Designing a minibinder against the RTX toxin-activating lysine-acyltransferase of Glaesserella parasuis

The target, this acyltransferase or possibly one domain of it, had the sequence: MLIDNIEIICPAVYPKDAYSSAEVFGSMIWLWSKFDYYSEAALGEASELILATITSKNFALFCQAGQPVGYVNWAWLDKDQAEKCKLKQLSYRQLIDCQEKGEDKQLWILSWFCLSEKSNHFTMYRLLNKVIFKGIKVHFSYHKSAEGSLSRFYTKQC

The starting binder, 75 residues long, had the sequence: MDFEKLSKEQKKQLFLFIALFFGYDDDDDDDDDDENARNVRLALRIYEEDEDIDDYDIDVDDDDGGKARLVLTRR

Structure prediction before any mutation:
Amino acid sequence: MLIDNIEIICPAVYPKDAYSSAEVFGSMIWLWSKFDYYSEAALGEASELILATITSKNFALFCQAGQPVGYVNWAWLDKDQAEKCKLKQLSYRQLIDCQEKGEDKQLWILSWFCLSEKSNHFTMYRLLNKVIFKGIKVHFSYHKSAEGSLSRFYTKQC
Amino acid sequence: MDFEKLSKEQKKQLFLFIALFFGYDDDDDDDDDDENARNVRLALRIYEEDEDIDDYDIDVDDDDGGKARLVLTRR
């Protein structure tokens, strides 16, 4: 799908759009390589996580002029899983496996990547709000420290 | 996401993500949305001015108005 000169690969919103899983994999691994923390991941681990994400279909990849700009992936968590997620009791890999949409489930953003140009950030986050997550309450968290950590929780009704 | 493990550039991007996606609402036309405008201006200042983000604590304050306020506290 093409919106605002951005190509969107998102099976959840555009299930009839064809795409190459190999091309999506290459785009995601390349985006990982642009961020210091993610570029240090063992190749086998990064490959497993990215392939699991693609298989889950809970992702949106954004490209401009054939170049990846960013992507987001998410999980659908029931109440118990959401509580475990808040307490850091589920691994990233386990969260990806929480893939089935349902009436009693919450959408939690797991990762996002956006190349540093500010126009990419404005466009991508507007598309997330208006197109990808339209009508969905979205959750996100981050942790300032692994020990005695301050956790921050965010929600948005899109 | 573990904030301590992020590079300086990634910390700026996390801040921008929180401000623009969670703290900004361009669909709210029925009130004077000073908090959205403040959040956007602050995020753009940090992103564009190449400030040392490690000098700041980054929070989004979900206050009494139901609108997130971006809070940047100098250490």

The site combined target strands (W112, F140, Y142, Y154) with a helical stretch (H121, F122, Y125), bordered by a loop at F35 to Y38 and by basic K118, K144 and R152. The binder laid its first helix across these aromatic residues, with further contacts from its N-terminal loop, second helix and first strand. All structures and effects here were computed, not measured, with each outcome reflecting how a structure prediction model rated the interface. Each round modified the template, meaning the best design so far, and was compared with it.

Round 1 introduced F3Y, E4D, Q13N and D62L, and predicted affinity increased. In the first helix, the shorter N13 lost target F35 but still touched W112 and H121 and hydrogen-bonded to the C114 backbone. In the first strand, L62 reached target Y154, a ring that leucine plausibly suited better than aspartate. Near the N-terminus, Y3 kept the old contacts, while D4 held target K144 but lost S145. All four substitutions entered the template, their contributions unresolved.

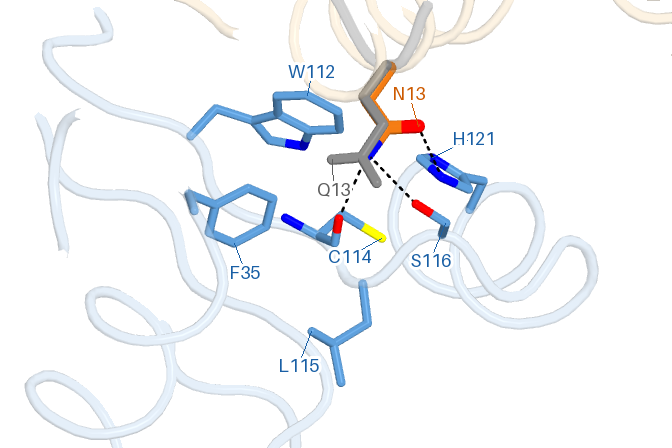
Q13N is shown near target F35, W112, C114 and H121, with the old side chain gray, the new one orange and target residues blue. Each close-up shows one of several predicted models, with close polar atoms joined by dashes; the text counts only contacts that most of the models share.

Round 2 tried Q10D and D61V, leaving predicted binding essentially unchanged. In the first helix, Q10 had rested against target F35 and Y38; D10 instead hydrogen-bonded to the Y37 backbone, close to the target's likewise negative D36. V61 gave up a salt bridge from the strand to target R152. Gains and losses may have cancelled, and the template stayed.

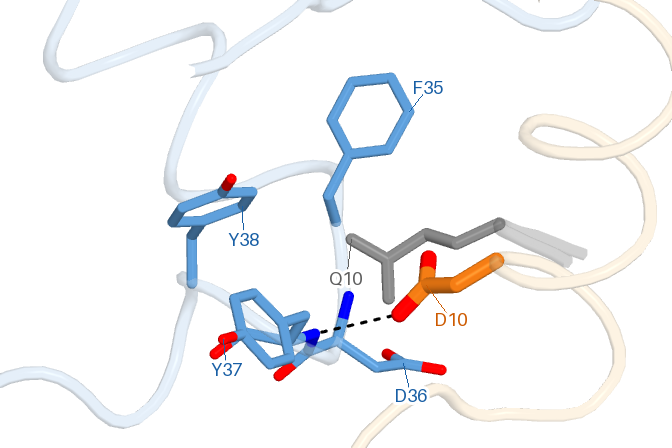
Q10D is shown beside target F35, D36, Y37 and Y38.

With N13F and L62M in round 3, predicted affinity was lower. The variant could not be placed reliably, so only the old contacts offered clues. A phenyl ring could not reproduce the hydrogen bond from N13 to the target C114 backbone, though replacing the leucine against target Y154 may also have mattered.

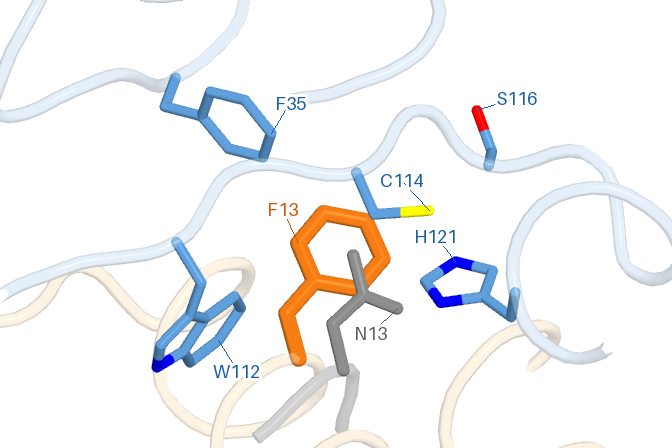
N13F is shown with target W112, C114 and H121.

Round 4 paired Y3W with E9S and underperformed in silico. Binder Y3 had lain against target Y142 and K144, and E9, in the first helix, had hydrogen-bonded to target S116. No dependable complex emerged, but tryptophan may have been too bulky, or serine too short.

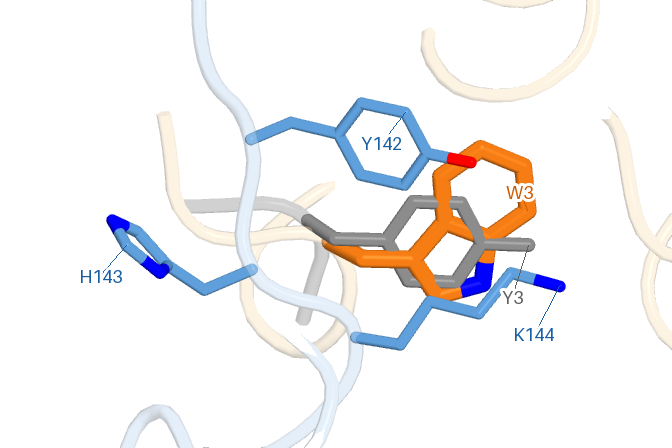
Y3W is shown with target Y142, H143 and K144.

Round 5 combined M1I, D4L, F17I and I18Y, and predicted affinity decreased sharply. In the first helix, F17 had sat among target I109, W112, Y125 and F140, and I18 against F140 and Y154. Shrinking one and enlarging the other could have spoiled this hydrophobic fit. However, binder M1 and D4 had also touched the target, and the new arrangement was uncertain.

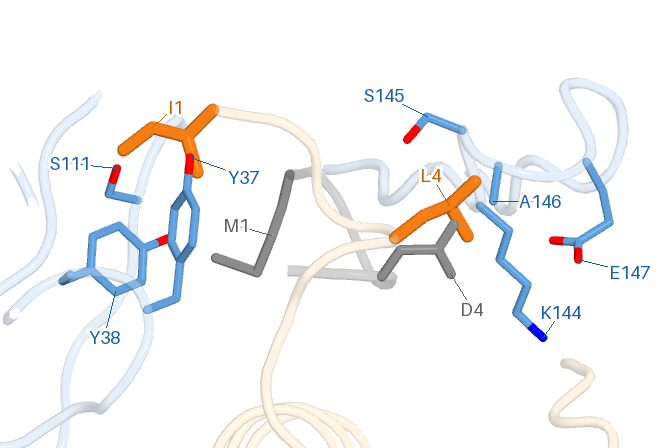
M1I and D4L are shown near target Y37, Y38, K144 and S145, with the variant laid onto the earlier design's pose.

In round 6, K5R and F17D reduced predicted binding. Aspartate at binder position 17 would have put a charge into a hydrophobic pocket, which is usually costly because the charge must shed its water. That remained an inference, since the model settled on no clear pose and the loop residue K5, which had hydrogen-bonded to target Y37, changed too.

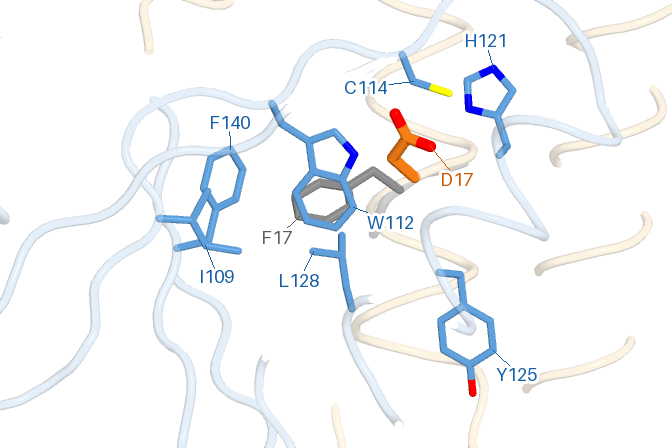
F17D is shown among target I109, W112, Y125 and F140.

Round 7 brought L16Y, F17V, F22I and D27K, and predicted affinity was much lower. Binder F22 had covered target V138, F140 and Y154 to K156, L16 had met target H121, and D27 had only grazed target K130. The variant lacked a trustworthy pose. Exchanging two rings for smaller, beta-branched side chains may have cost both packing and helix stability.

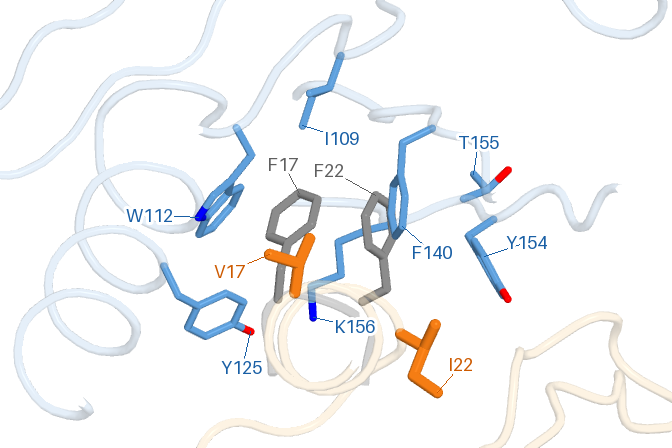
F22I and F17V are shown with target W112, Y125, F140 and Y154.

The round 8 variant, L16F with D59N, underperformed in silico. On the binder strand, D59 had formed salt bridges with target K144 and R152 and a hydrogen bond with Y142. Neutral asparagine could not keep those charge pairs, and F16 may have crowded target H121, but the modelled complex was too uncertain to distinguish these explanations.

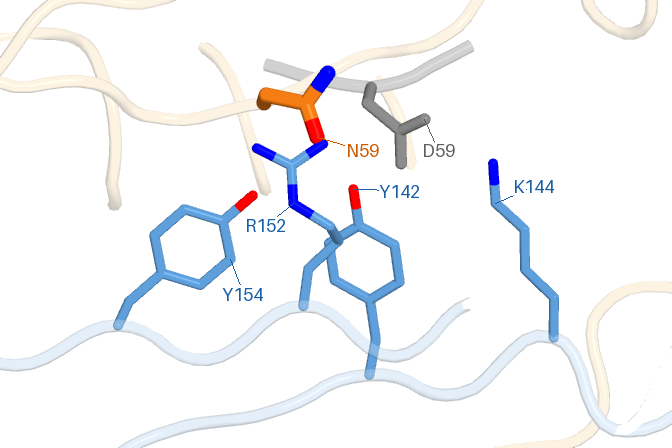
D59N is shown near target Y142, K144 and R152, with the variant laid onto the earlier design's pose.

Round 9 made E49R and I53V, and predicted binding was improved. Neither position, in the second helix and the following loop, held a steady target contact before or after, so any effect was presumably indirect. Nearby, binder L44 gained target F122, Y47 bonded to the target S116 backbone and E48 paired with target K118, while some contacts elsewhere lapsed. Both substitutions were carried forward.

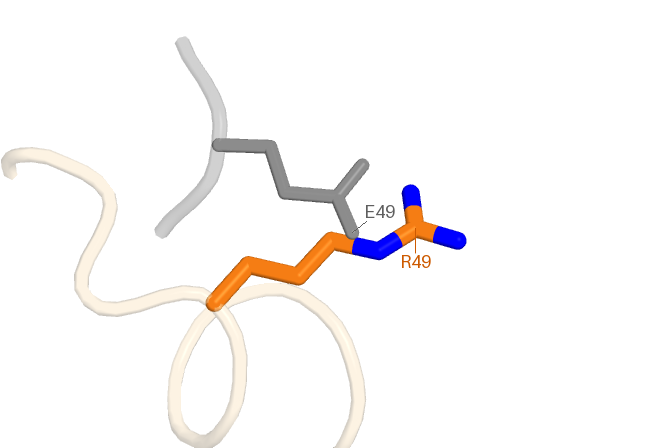
E49R is shown with the old binder laid onto the new pose and no target residue close enough to draw.

Q10E and Y24R followed in round 10, and predicted affinity was higher. Where Q10 had touched only target F35, E10 lay along F35, D36 and Y37 and hydrogen-bonded to the backbone of the latter two. A carboxylate accepts hydrogen bonds well from backbone amides, which may have outweighed repulsion from D36. Binder D2, L6 and S7 also engaged this loop, while R24 kept its predecessor's backbone bond to target K156. The pair joined the template.

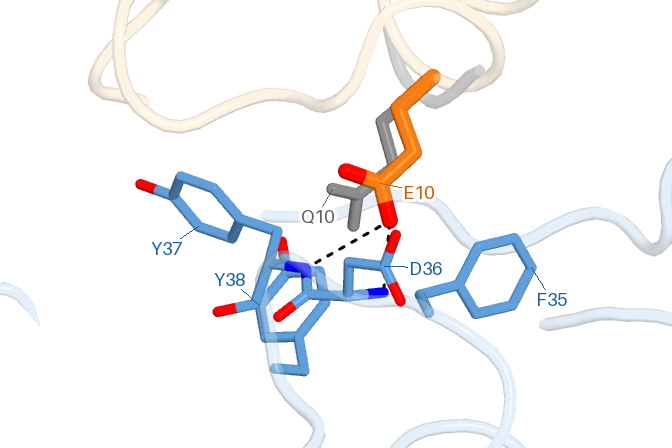
Q10E is shown beside target F35, D36, Y37 and Y38.

Round 11 tested F21W with the reversion R24Y, and predicted binding was greatly reduced. Binder F21, in the first helix, had been surrounded by target Y125, L128, N129, V138, K156 and C158. No reliable placement was found. Because earlier templates had accommodated Y24, an oversized tryptophan seemed the likelier cause.

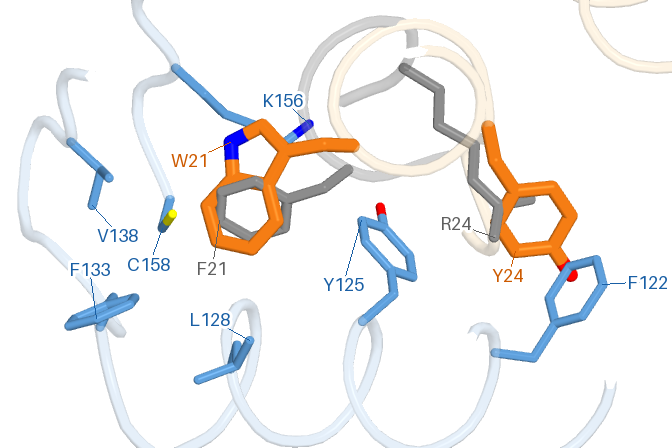
F21W and R24Y are shown with target Y125, L128, V138 and K156.

Round 12 restored starting residues through Y3F, D4E, E10Q and N13Q, and predicted affinity decreased steeply. Binder Q10 still touched target F35 and Y37 but lost both hydrogen bonds to the loop backbone. Binder F3 kept its contacts, E4 met target K144 and Q13 added target W112. The missing hydrogen bonds were the clearest loss, though not an isolated cause.

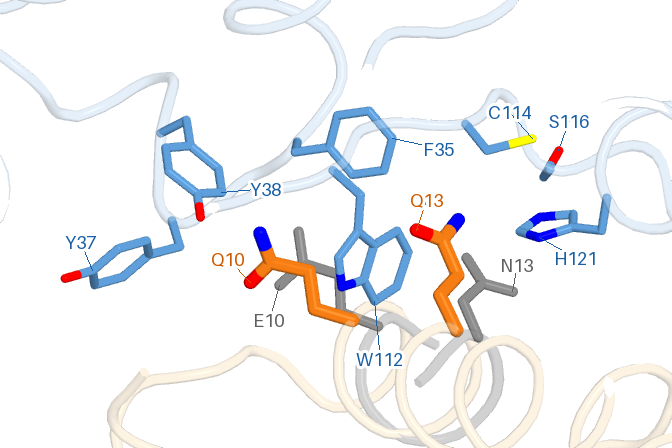
E10Q and N13Q are shown with target F35, Y37, W112 and H121.

In round 13, a variant carrying Y3F, L20E, L44P and D59N underperformed badly in silico. Binder L20 had packed against target F122 and Y125, and L44 against F122. With the new pose unresolved, several explanations remained: a charge on an aromatic surface, a proline disrupting the second helix, and loss of the salt bridge from D59 to target R152.

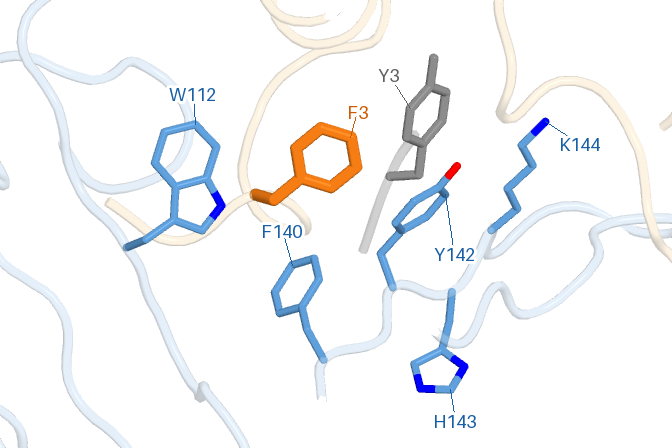
Y3F is shown near target Y142, H143 and K144, with the variant laid onto the earlier design's pose.

M1N and I18Y, in round 14, gave far lower predicted affinity. Binder M1 had rested on target Y142, and I18 on target F140 and Y154; their replacements could not be located with confidence. As in round 5, tyrosine may have been too large for position 18, but both rounds also replaced M1, so the effects were inseparable.

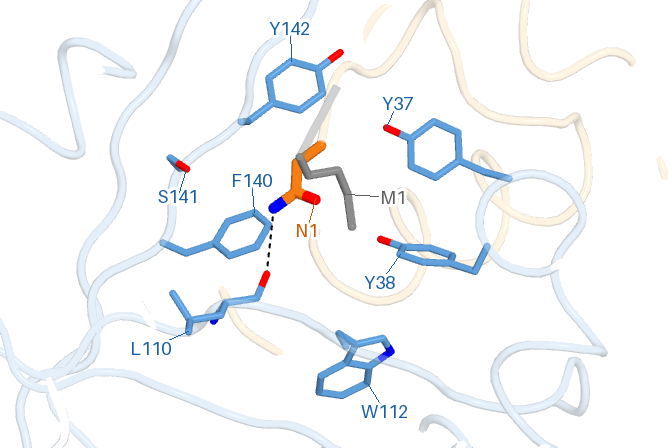
M1N is shown with target W112, F140, S141 and Y142.

Round 15 introduced D25N and E48D, which outperformed the template in silico. In the second helix, D48 kept the salt bridge to target K118 and now also packed against it, suggesting a closer fit. In the acidic loop, N25 lost faint contacts with target N129 and K156, while neighbouring D26 gained a hydrogen bond to N129. Either substitution could have helped, and both were kept.

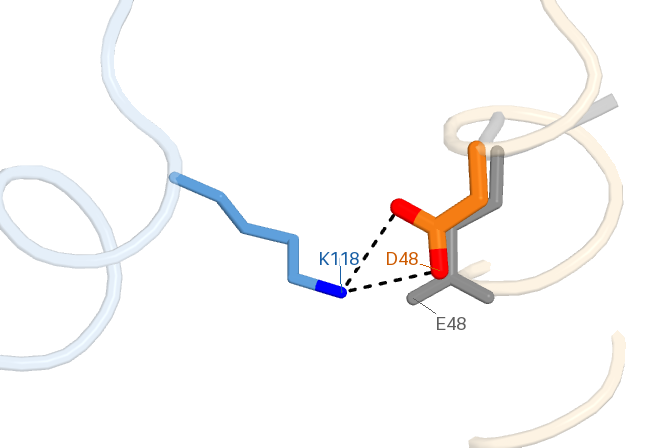
E48D is shown with target K118.

Round 16 applied D4E, E10Q, N13Q and N36R, and predicted affinity decreased. Binder E4 touched target K144 but lost the hydrogen bonds that D4 had made to S145, and Q10 again lost those to the target D36 and Y37 backbone. Binder Q13 added target W112, while binder R36 made no steady contact. Like round 12, this suggested that anchoring the target's loops mattered.

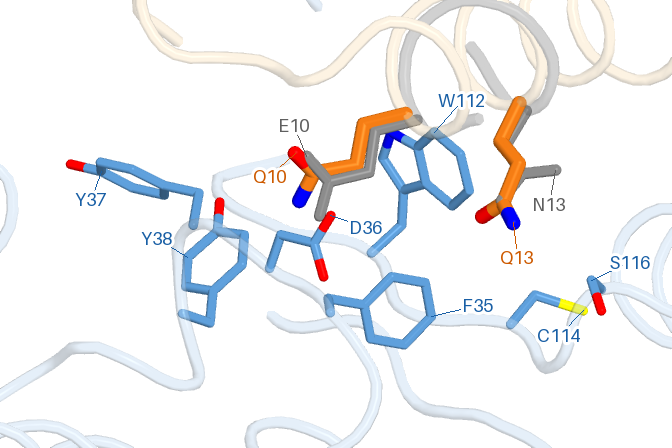
N13Q and E10Q are shown with target F35, D36, Y37 and W112.

After L44V and I58L in round 17, predicted affinity was much lower. Binder L44 had packed against target F122, whereas the shorter V44 only brushed F122 and K118. On the strand, L58 kept a backbone hydrogen bond to target Y154 and added one to Y142. Lost packing, or valine's poorer fit to a helix, could explain the drop.

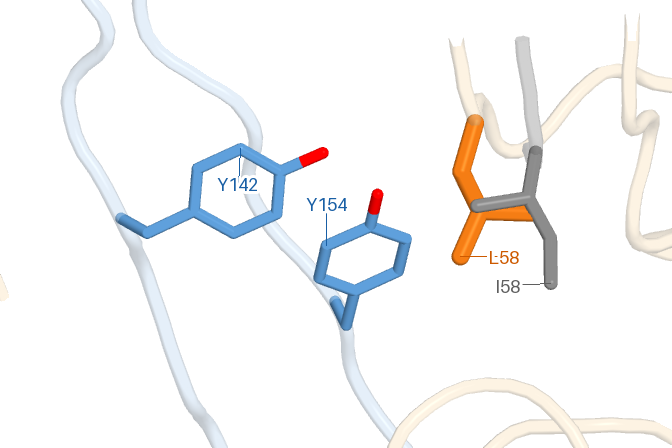
I58L is shown with target Y142 and Y154.

Round 18 paired I58L with D30E, and predicted binding was about the same. Binder loop position 30 had no steady target contact in either form, and L58 retained the backbone bond to target Y154. This apparent tolerance of I58L pointed to L44V as the main liability in round 17. The template was retained.

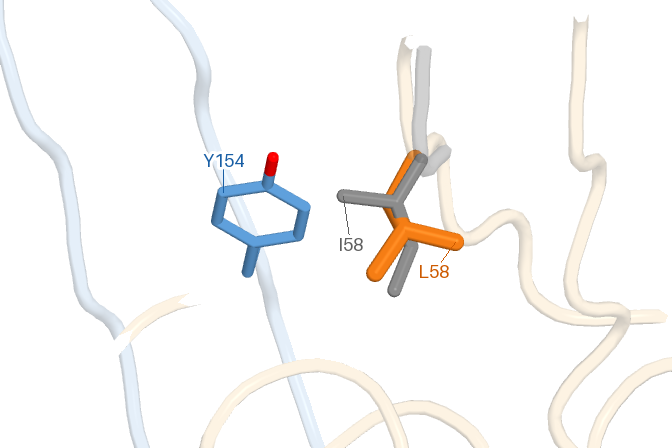
I58L is shown with target Y154.

In round 19, L6V and E9Q reduced predicted binding. Binder V6 still touched target Y37, but Q9 merely grazed target S116, to which E9 had hydrogen-bonded. Binder D2 also lost its bond to target Y37, and E10 its packing against D36 and Y37, suggesting a looser hold on that loop.

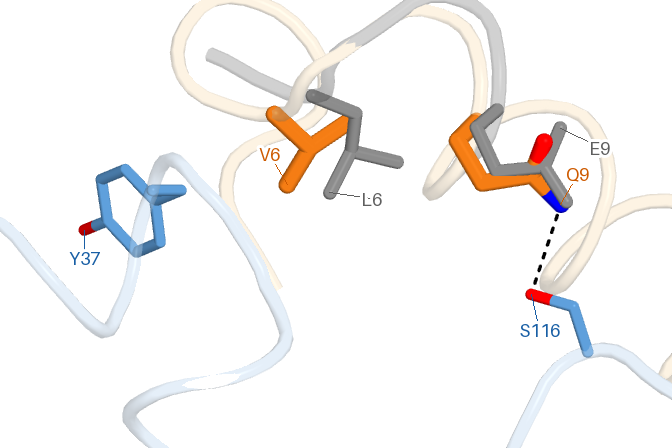
L6V and E9Q are shown with target Y37 and S116.

The best design overall was the round 15 template, with far higher predicted affinity than the start and a confidently modelled interface. It carried F3Y, E4D, Q10E, Q13N, Y24R, D25N, E48D, E49R, I53V and D62L.

Its sequence was: MDYDKLSKEEKKNLFLFIALFFGRNDDDDDDDDDENARNVRLALRIYDRDEDVDDYDIDVDLDDGGKARLVLTRR

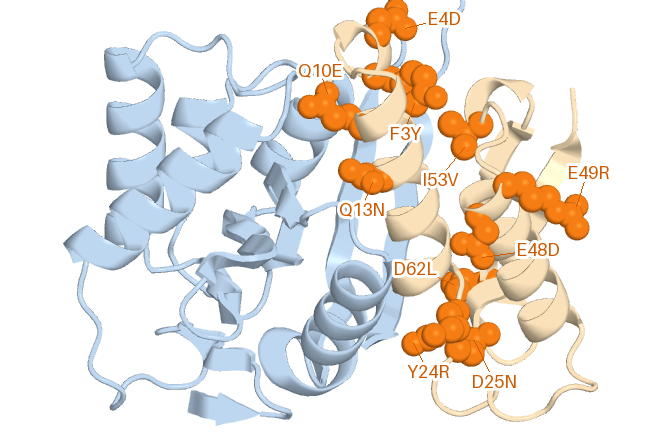
The whole final complex is shown with the target pale blue, the binder pale orange and side chains that differ from the start as orange spheres.

Against this target, the predictions favored a hydrophobic helical face, binder L14, F17, I18, L20, F21 and F22, covering the aromatic strands and helical stretch, with L44 reaching target F122. Binder M1 and Y3 extended the interface by packing on target Y142 and pairing with the H143 backbone. Around this core, the favored designs placed acidic side chains where they had partners: E10 at the backbone of target D36 and Y37, D4 at target S145, E9 at target S116, D48 at target K118, and D57 and D59 at target R152.

The predictions disfavored variants that shrank or charged the core, enlarged binder positions 13, 18 or 21, put valine or proline at 44, or neutralized 9, 10 or 59. Since substitutions always came in groups, these preferences were inferences, but every gain in predicted affinity left the hydrophobic core residues in place and adjusted those around them.